Substitutions in a minibinder against the RGS domain of GRK1

The target is the RGS domain of human rhodopsin kinase, GRK1.

Target sequence: FESVCLEQPIGKKLFQQFLQSAEKHLPALELWKDIEDYDTADNDLQPQKAQTILAQYLDPQAKLFCSFLDEGIVAKFKEGPVEIQDGLFQPLLQATLAHLGQAPFQEYLGSLYFLRFL

Starting binder sequence: PSEAELRAEMERKRAEVEAVERRLAAAGGGDVALQAEAVRIKEQMFFLNLAIAKVSPEEQRRLDEILQ

All structures and outcomes described here are computed rather than measured, and real binding may differ.

The first candidate changes N to A at position 49 and A to G at position 53, both in the binder's second helix. N49 rests against target F117 and hydrogen-bonds to its backbone, while A53 makes no lasting contact. With these substitutions, the target is predicted to find the binder a far looser partner. A49 touches target L118 instead, and binder R14 loses its bond to that residue's backbone. Alanine has no side-chain hydrogen bond to offer and glycine tends to destabilize helices, so either could be responsible. The starting design remains the incumbent, the best so far.

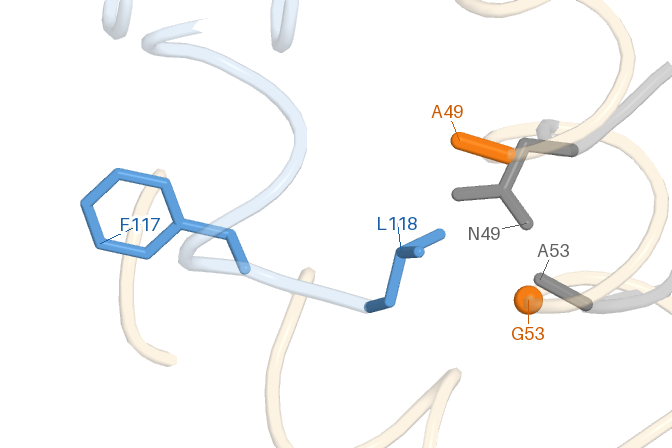
N to A at position 49 and A to G at position 53 near target F117 and L118, with old side chains gray, new ones orange and target residues blue. The close-ups each come from a single predicted structure, whose polar contacts are dashed; the discussion ignores those that don't recur across predictions.

The next candidate changes E to F at position 43 in the second helix, where the glutamate hydrogen-bonds to the backbone of target F1 and lies against V4 and F105. Compared with the incumbent, its predicted binding is judged far worse. The ring reaches target F105, L109 and F114 but gives up F1 and V4. Added hydrophobic contact apparently cannot replace the polar anchor.

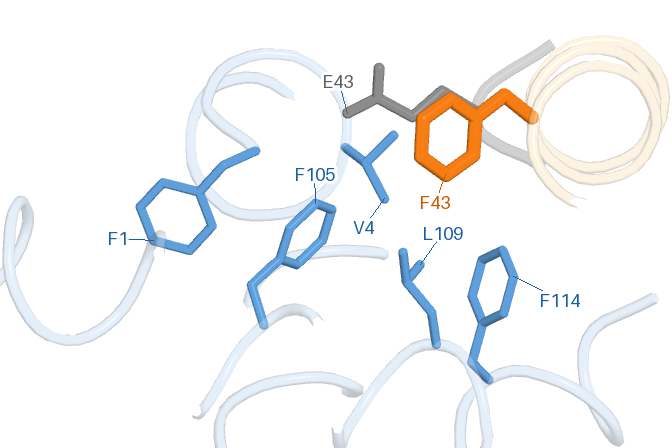
E to F at position 43, with target F1, V4, F105, L109 and F114.

Binder F46, in the same helix, sits among target V4, Q8, G11, F114 and F117. F to H at position 46 gives a far worse binder in the prediction. The candidate cannot be placed reliably on the target, so its contacts are unknown. A smaller, more polar ring probably suits this largely hydrophobic pocket poorly.

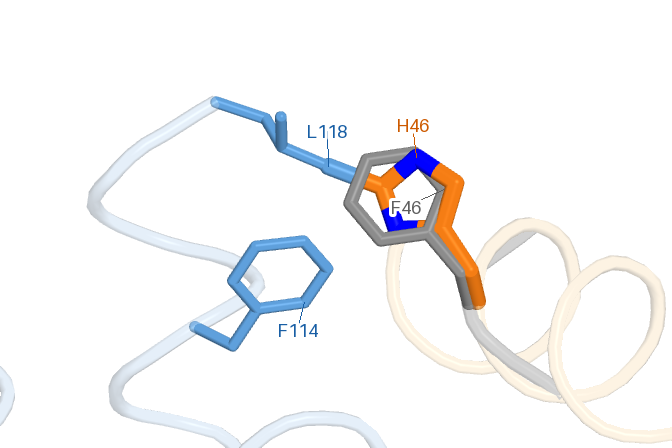
F to H at position 46, with the old binder laid onto the new pose beside target F114 and L118.

Another candidate replaces the same pocket-filling residue, changing F to W at position 46. Through this substitution, the modelled affinity falls steeply. Tryptophan keeps most of the old neighbours and reaches target I10 and L14, but leaves Q8. Binder K42 also loses target L109, and binder F47 loses target V4. The larger ring may fit only by displacing the helix around it.

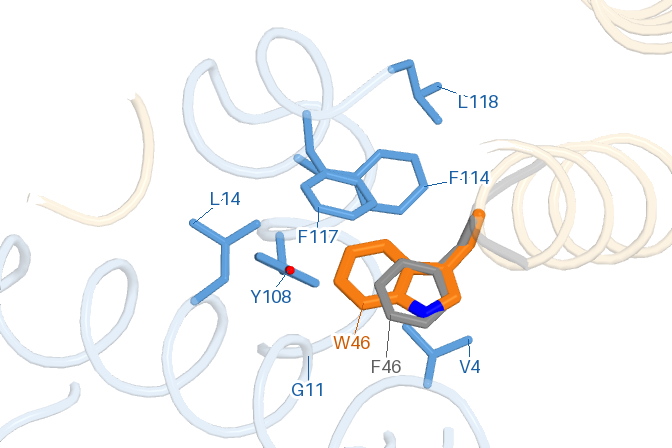
F to W at position 46, among target residues including V4, G11, L14, F114 and F117.

In the third helix, I to N at position 66 replaces a side chain that leans on target R116. According to the prediction, this candidate binds about as well as the incumbent, which stays. N66 keeps the contact and adds a hydrogen bond to the R116 backbone, while binder K42 gains one to target L109. New hydrogen bonds need not bring a net gain, perhaps because the groups involved must first shed water.

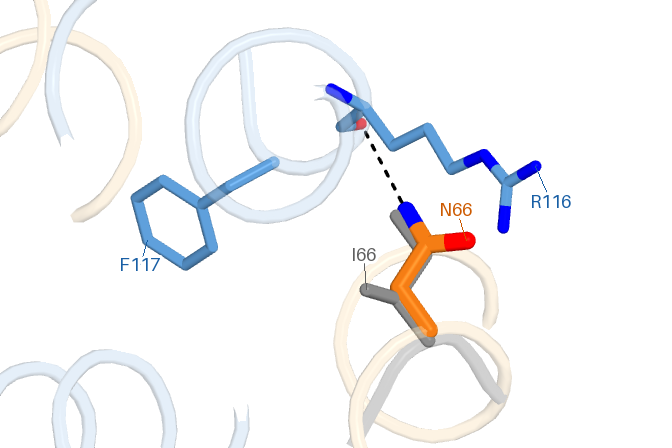
I to N at position 66, with target R116 and F117.

A turn earlier in that helix, L to N at position 63 alters a residue in contact with target F117. This candidate is expected to be a stronger binder than the incumbent, and takes its place. N63 touches target I10 as well as F117. Binder I66 now meets target I10 and L14, and binder K42 bonds to the backbone of target L109, although binder L50 and L67 give up contacts. The gain may come from a resettling of the third helix, since the asparagine itself shows no hydrogen bond to the target.

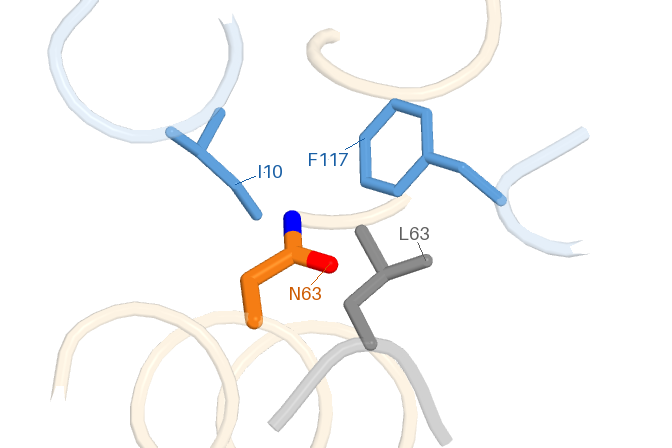
L to N at position 63, with target I10 and F117.

In the new incumbent, I66 lies against target I10, L14 and F117. If I to V at position 66 is introduced, the target is predicted to find the binder a slightly looser partner. Valine retains target I10 and L14 but no longer reaches F117, a small loss consistent with a side chain one carbon smaller. Isoleucine is kept.

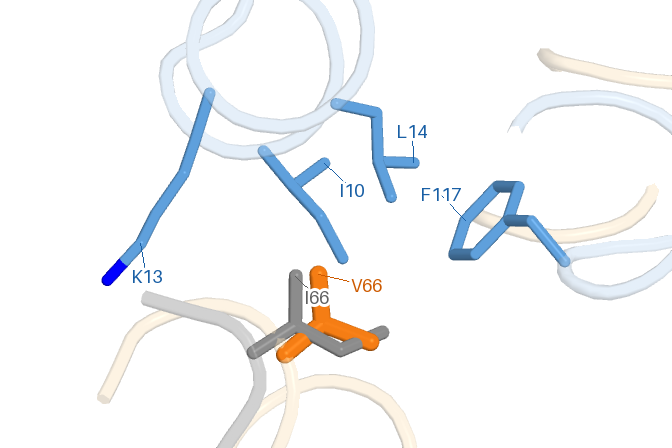
I to V at position 66, with target I10, K13, L14 and F117.

Back in the second helix, F to H at position 47 replaces a ring touching target S3, V4 and Q8. Set against the incumbent, its computed binding is judged about equivalent, and it is not adopted. Histidine retains only S3, and binder R14 and E43 also shed contacts. This partly polar patch seems less demanding than the pocket around binder F46.

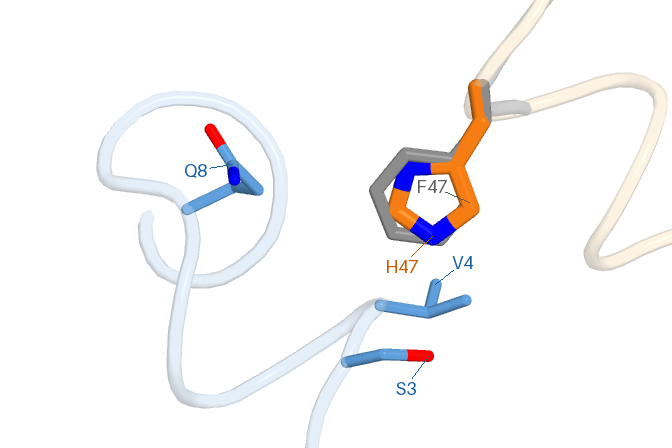
F to H at position 47, with target S3, V4 and Q8.

The next candidate combines R to V at position 14, in the first helix, with E to L at position 43. R14 touches target L118 and bonds to its backbone, while E43 bonds to target F1 and contacts V4 and F105. The predicted result is a far worse binder. V14 has no stable partner, L43 touches only target F114, and binder V39 and K42 come away from target L109. The effects cannot be separated, though the result echoes the earlier hydrophobic replacement of E43.

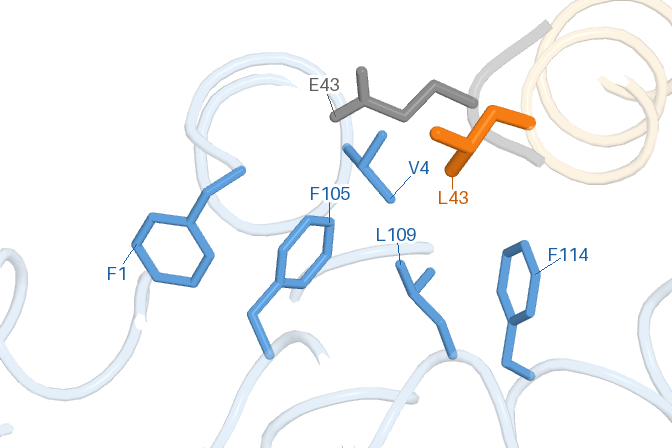
E to L at position 43, with target F1, V4, F105, L109 and F114.

Q to E at position 44 is then paired with F to H at position 47. Both lie in the second helix, where Q44 has no regular target contact and F47 meets target S3, V4 and Q8. With the binder so modified, its predicted affinity holds roughly steady, and the incumbent stays. E44 remains unengaged, while H47 hydrogen-bonds to target S3, which may offset its loss of V4 and Q8.

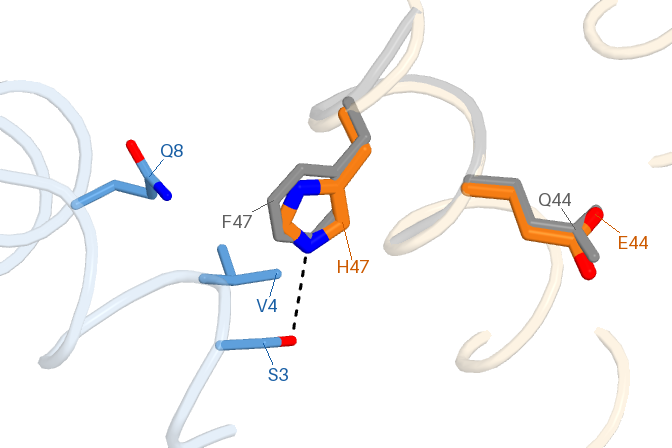
F to H at position 47 and Q to E at position 44, with target S3, V4 and Q8.

Another pair is E to N at position 21, in the first helix, and N to S at position 49. E21 does not engage the target, whereas N49 touches target F117 and bonds to its backbone. According to the prediction, this candidate binds better than the incumbent, and both substitutions are carried forward. S49 preserves the interactions with F117, and N21 stays out of contact. Serine may make the same bond with less crowding, but the contacts neither explain the gain nor show which substitution supplies it.

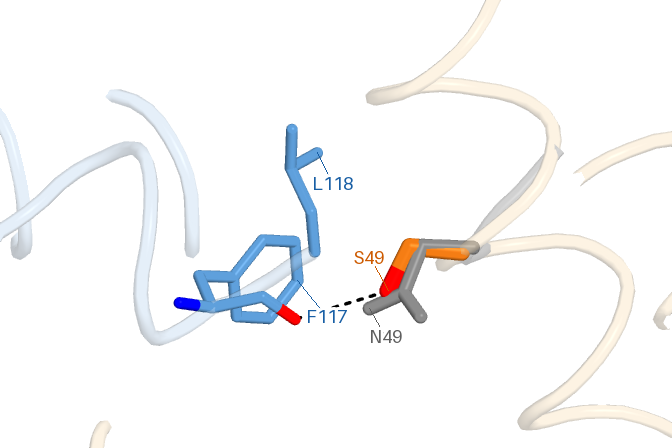
N to S at position 49, with target F117 and L118.

N to H at position 63 replaces the third-helix asparagine resting on target I10 and F117. This candidate is modelled as a slightly stronger binder, and becomes the incumbent. H63 leaves I10 but stays against F117 and hydrogen-bonds to its backbone. Among other gains and losses, binder R62 adds a bond to target L118 and binder L67 a backbone bond to target K13. Histidine plausibly helps by combining a flat packing surface with a polar group.

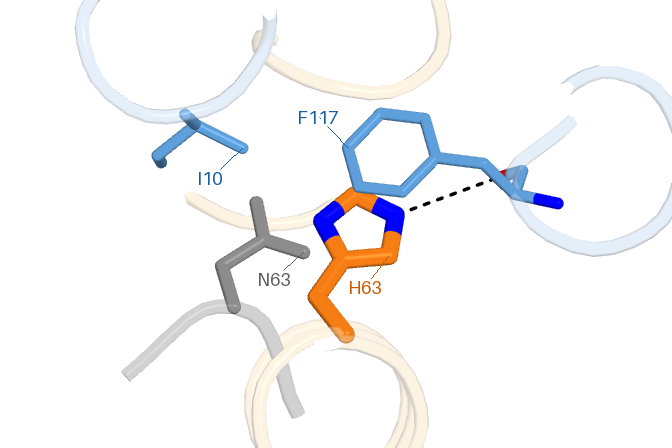
N to H at position 63, with target I10 and F117.

In the first helix, R to F at position 14 replaces the arginine that bonds to the backbone of target L118. If it is introduced, the target is expected to find the binder an essentially unchanged partner, so arginine stays. Binder F14 lies against target L118, as binder M10 and S49 now do. Packing around this leucine appears to compensate for the hydrogen bond.

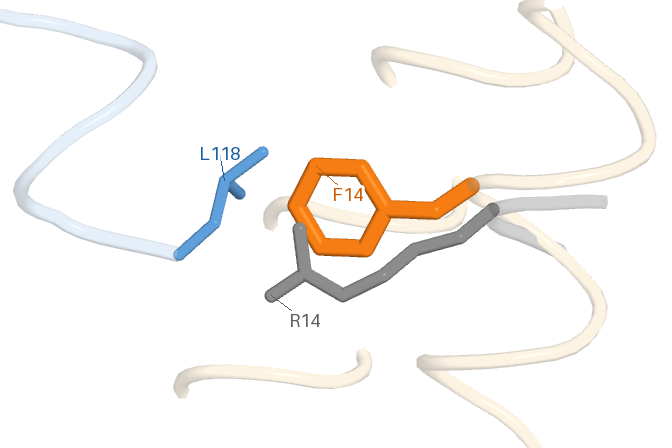
R to F at position 14, with target L118.

The next candidate joins F to Y at position 46 with L to Q at position 67. F46 fills the pocket lined by target V4, Q8, G11, F114 and F117. L67, in the third helix, touches target I10, K13 and L14 and makes backbone hydrogen bonds to K13 and Q17. Against the incumbent, predicted binding is judged far worse. No dependable bound arrangement emerges. Both substitutions bring polar groups to mostly hydrophobic surfaces, so either or both could be the cause.

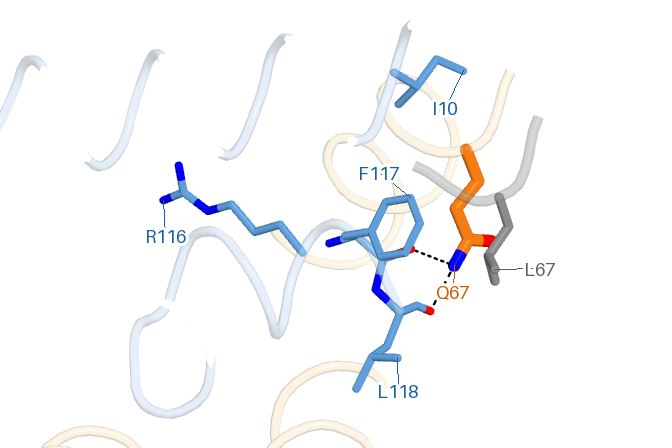
L to Q at position 67, with the old binder laid onto the new pose beside target I10, R116, F117 and L118.

F to H at position 47 is now made in the current incumbent, where the phenylalanine still touches target S3, V4 and Q8. The prediction is probably a worse binder, and F47 is retained. H47 bonds to target S3 but loses V4 and Q8, and binder L50 loses target I10. Much the same local exchange was neutral earlier, so any cost may depend on the surrounding design.

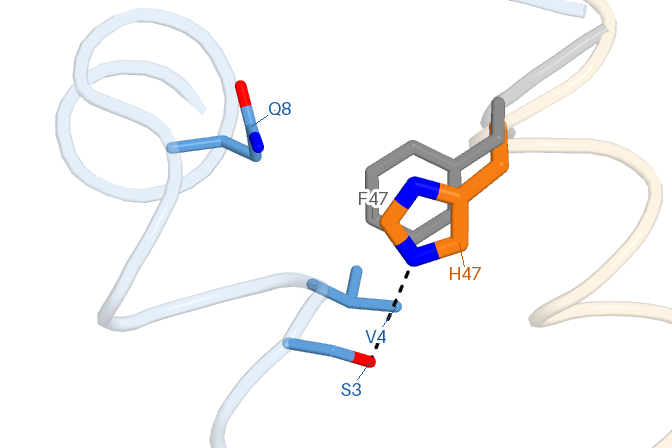
F to H at position 47, beside target S3, V4 and Q8.

E to K at position 43 reverses the charge of the residue that bonds to target F1 and touches V4 and F105. Through this substitution, the computed affinity falls. Lysine keeps the contacts with V4 and F105, but the hydrogen bond is gone. Every replacement tried here loses that bond, which suggests that the site favors an acceptor such as a carboxylate.

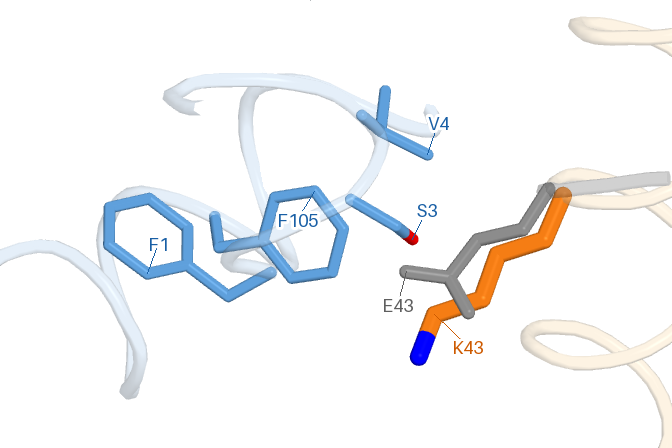
E to K at position 43, with target F1, S3, V4 and F105.

E to R at position 16, in the first helix, comes together with H to V at position 63. E16 has no persistent target contact, while H63 touches and bonds to target F117. According to the prediction, this candidate binds far worse than the incumbent. V63 keeps the contact without the bond, and binder R14, E43 and F47 lose interactions too. Nonpolar leucine also fared less well at position 63 than the polar residues, but the charge reversal at position 16 may contribute.

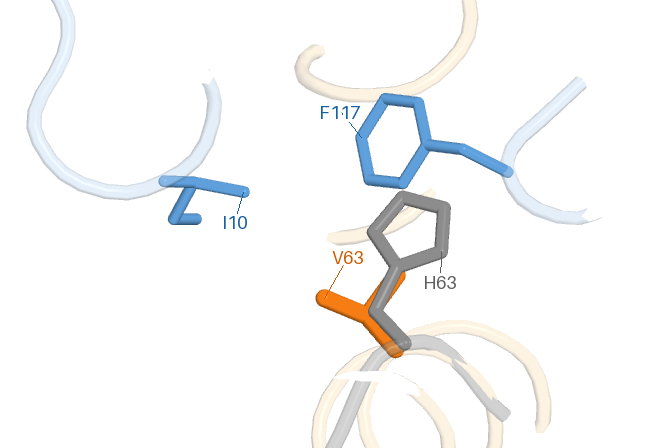
H to V at position 63, with target I10 and F117.

D to S at position 31 alters a binder loop residue with no settled contact on the target. This candidate is predicted to be little different from the incumbent in binding, and is not kept. S31 is likewise unengaged. Binder R14, F47 and L50 lose some contacts without evident cost, which cautions against reading too much into any single one.

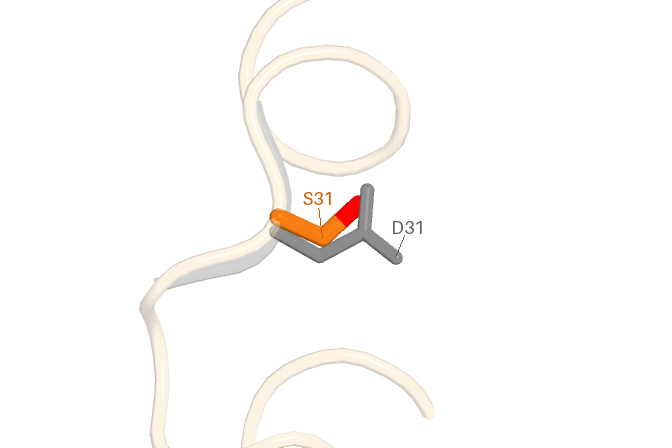
D to S at position 31, with no target residue near enough to be drawn.

The best design overall carries E to N at position 21, N to S at position 49 and L to H at position 63, the last reached by way of asparagine. It is predicted to bind far better than the starting design, with a confidently modelled interface.

Final binder sequence: PSEAELRAEMERKRAEVEAVNRRLAAAGGGDVALQAEAVRIKEQMFFLSLAIAKVSPEEQRRHDEILQ

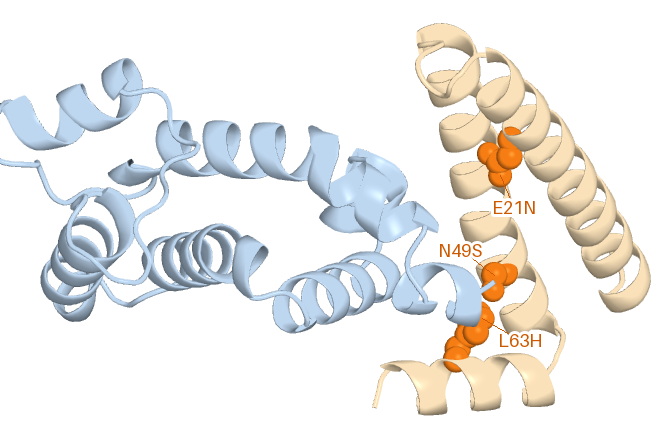
The whole final complex, with the target pale blue, the binder pale orange and side chains that differ from the start as orange spheres.

The predictions favor a hydrophobic centre flanked by hydrogen bonds to the target's backbone. At the centre, binder position 46 calls for phenylalanine among target V4, Q8, G11, F114 and F117. Binder V39, K42, M45, F47, L50, I66 and L67 extend the packing. On one flank, position 43 favors glutamate, bonded to target F1. On the other, the backbone of target R116 to L118 is met by binder R14, S49, R62 and H63. Polar side chains fare best at positions 49 and 63, although position 49 was changed only in pairs, while position 14 also accepts an aromatic ring.

The predictions argue against a larger or more polar ring at position 46, a hydrophobic or positive residue at position 43, and alanine at position 49 together with glycine at position 53. An extra hydrogen bond at position 47 or 66 brings no expected gain in these designs.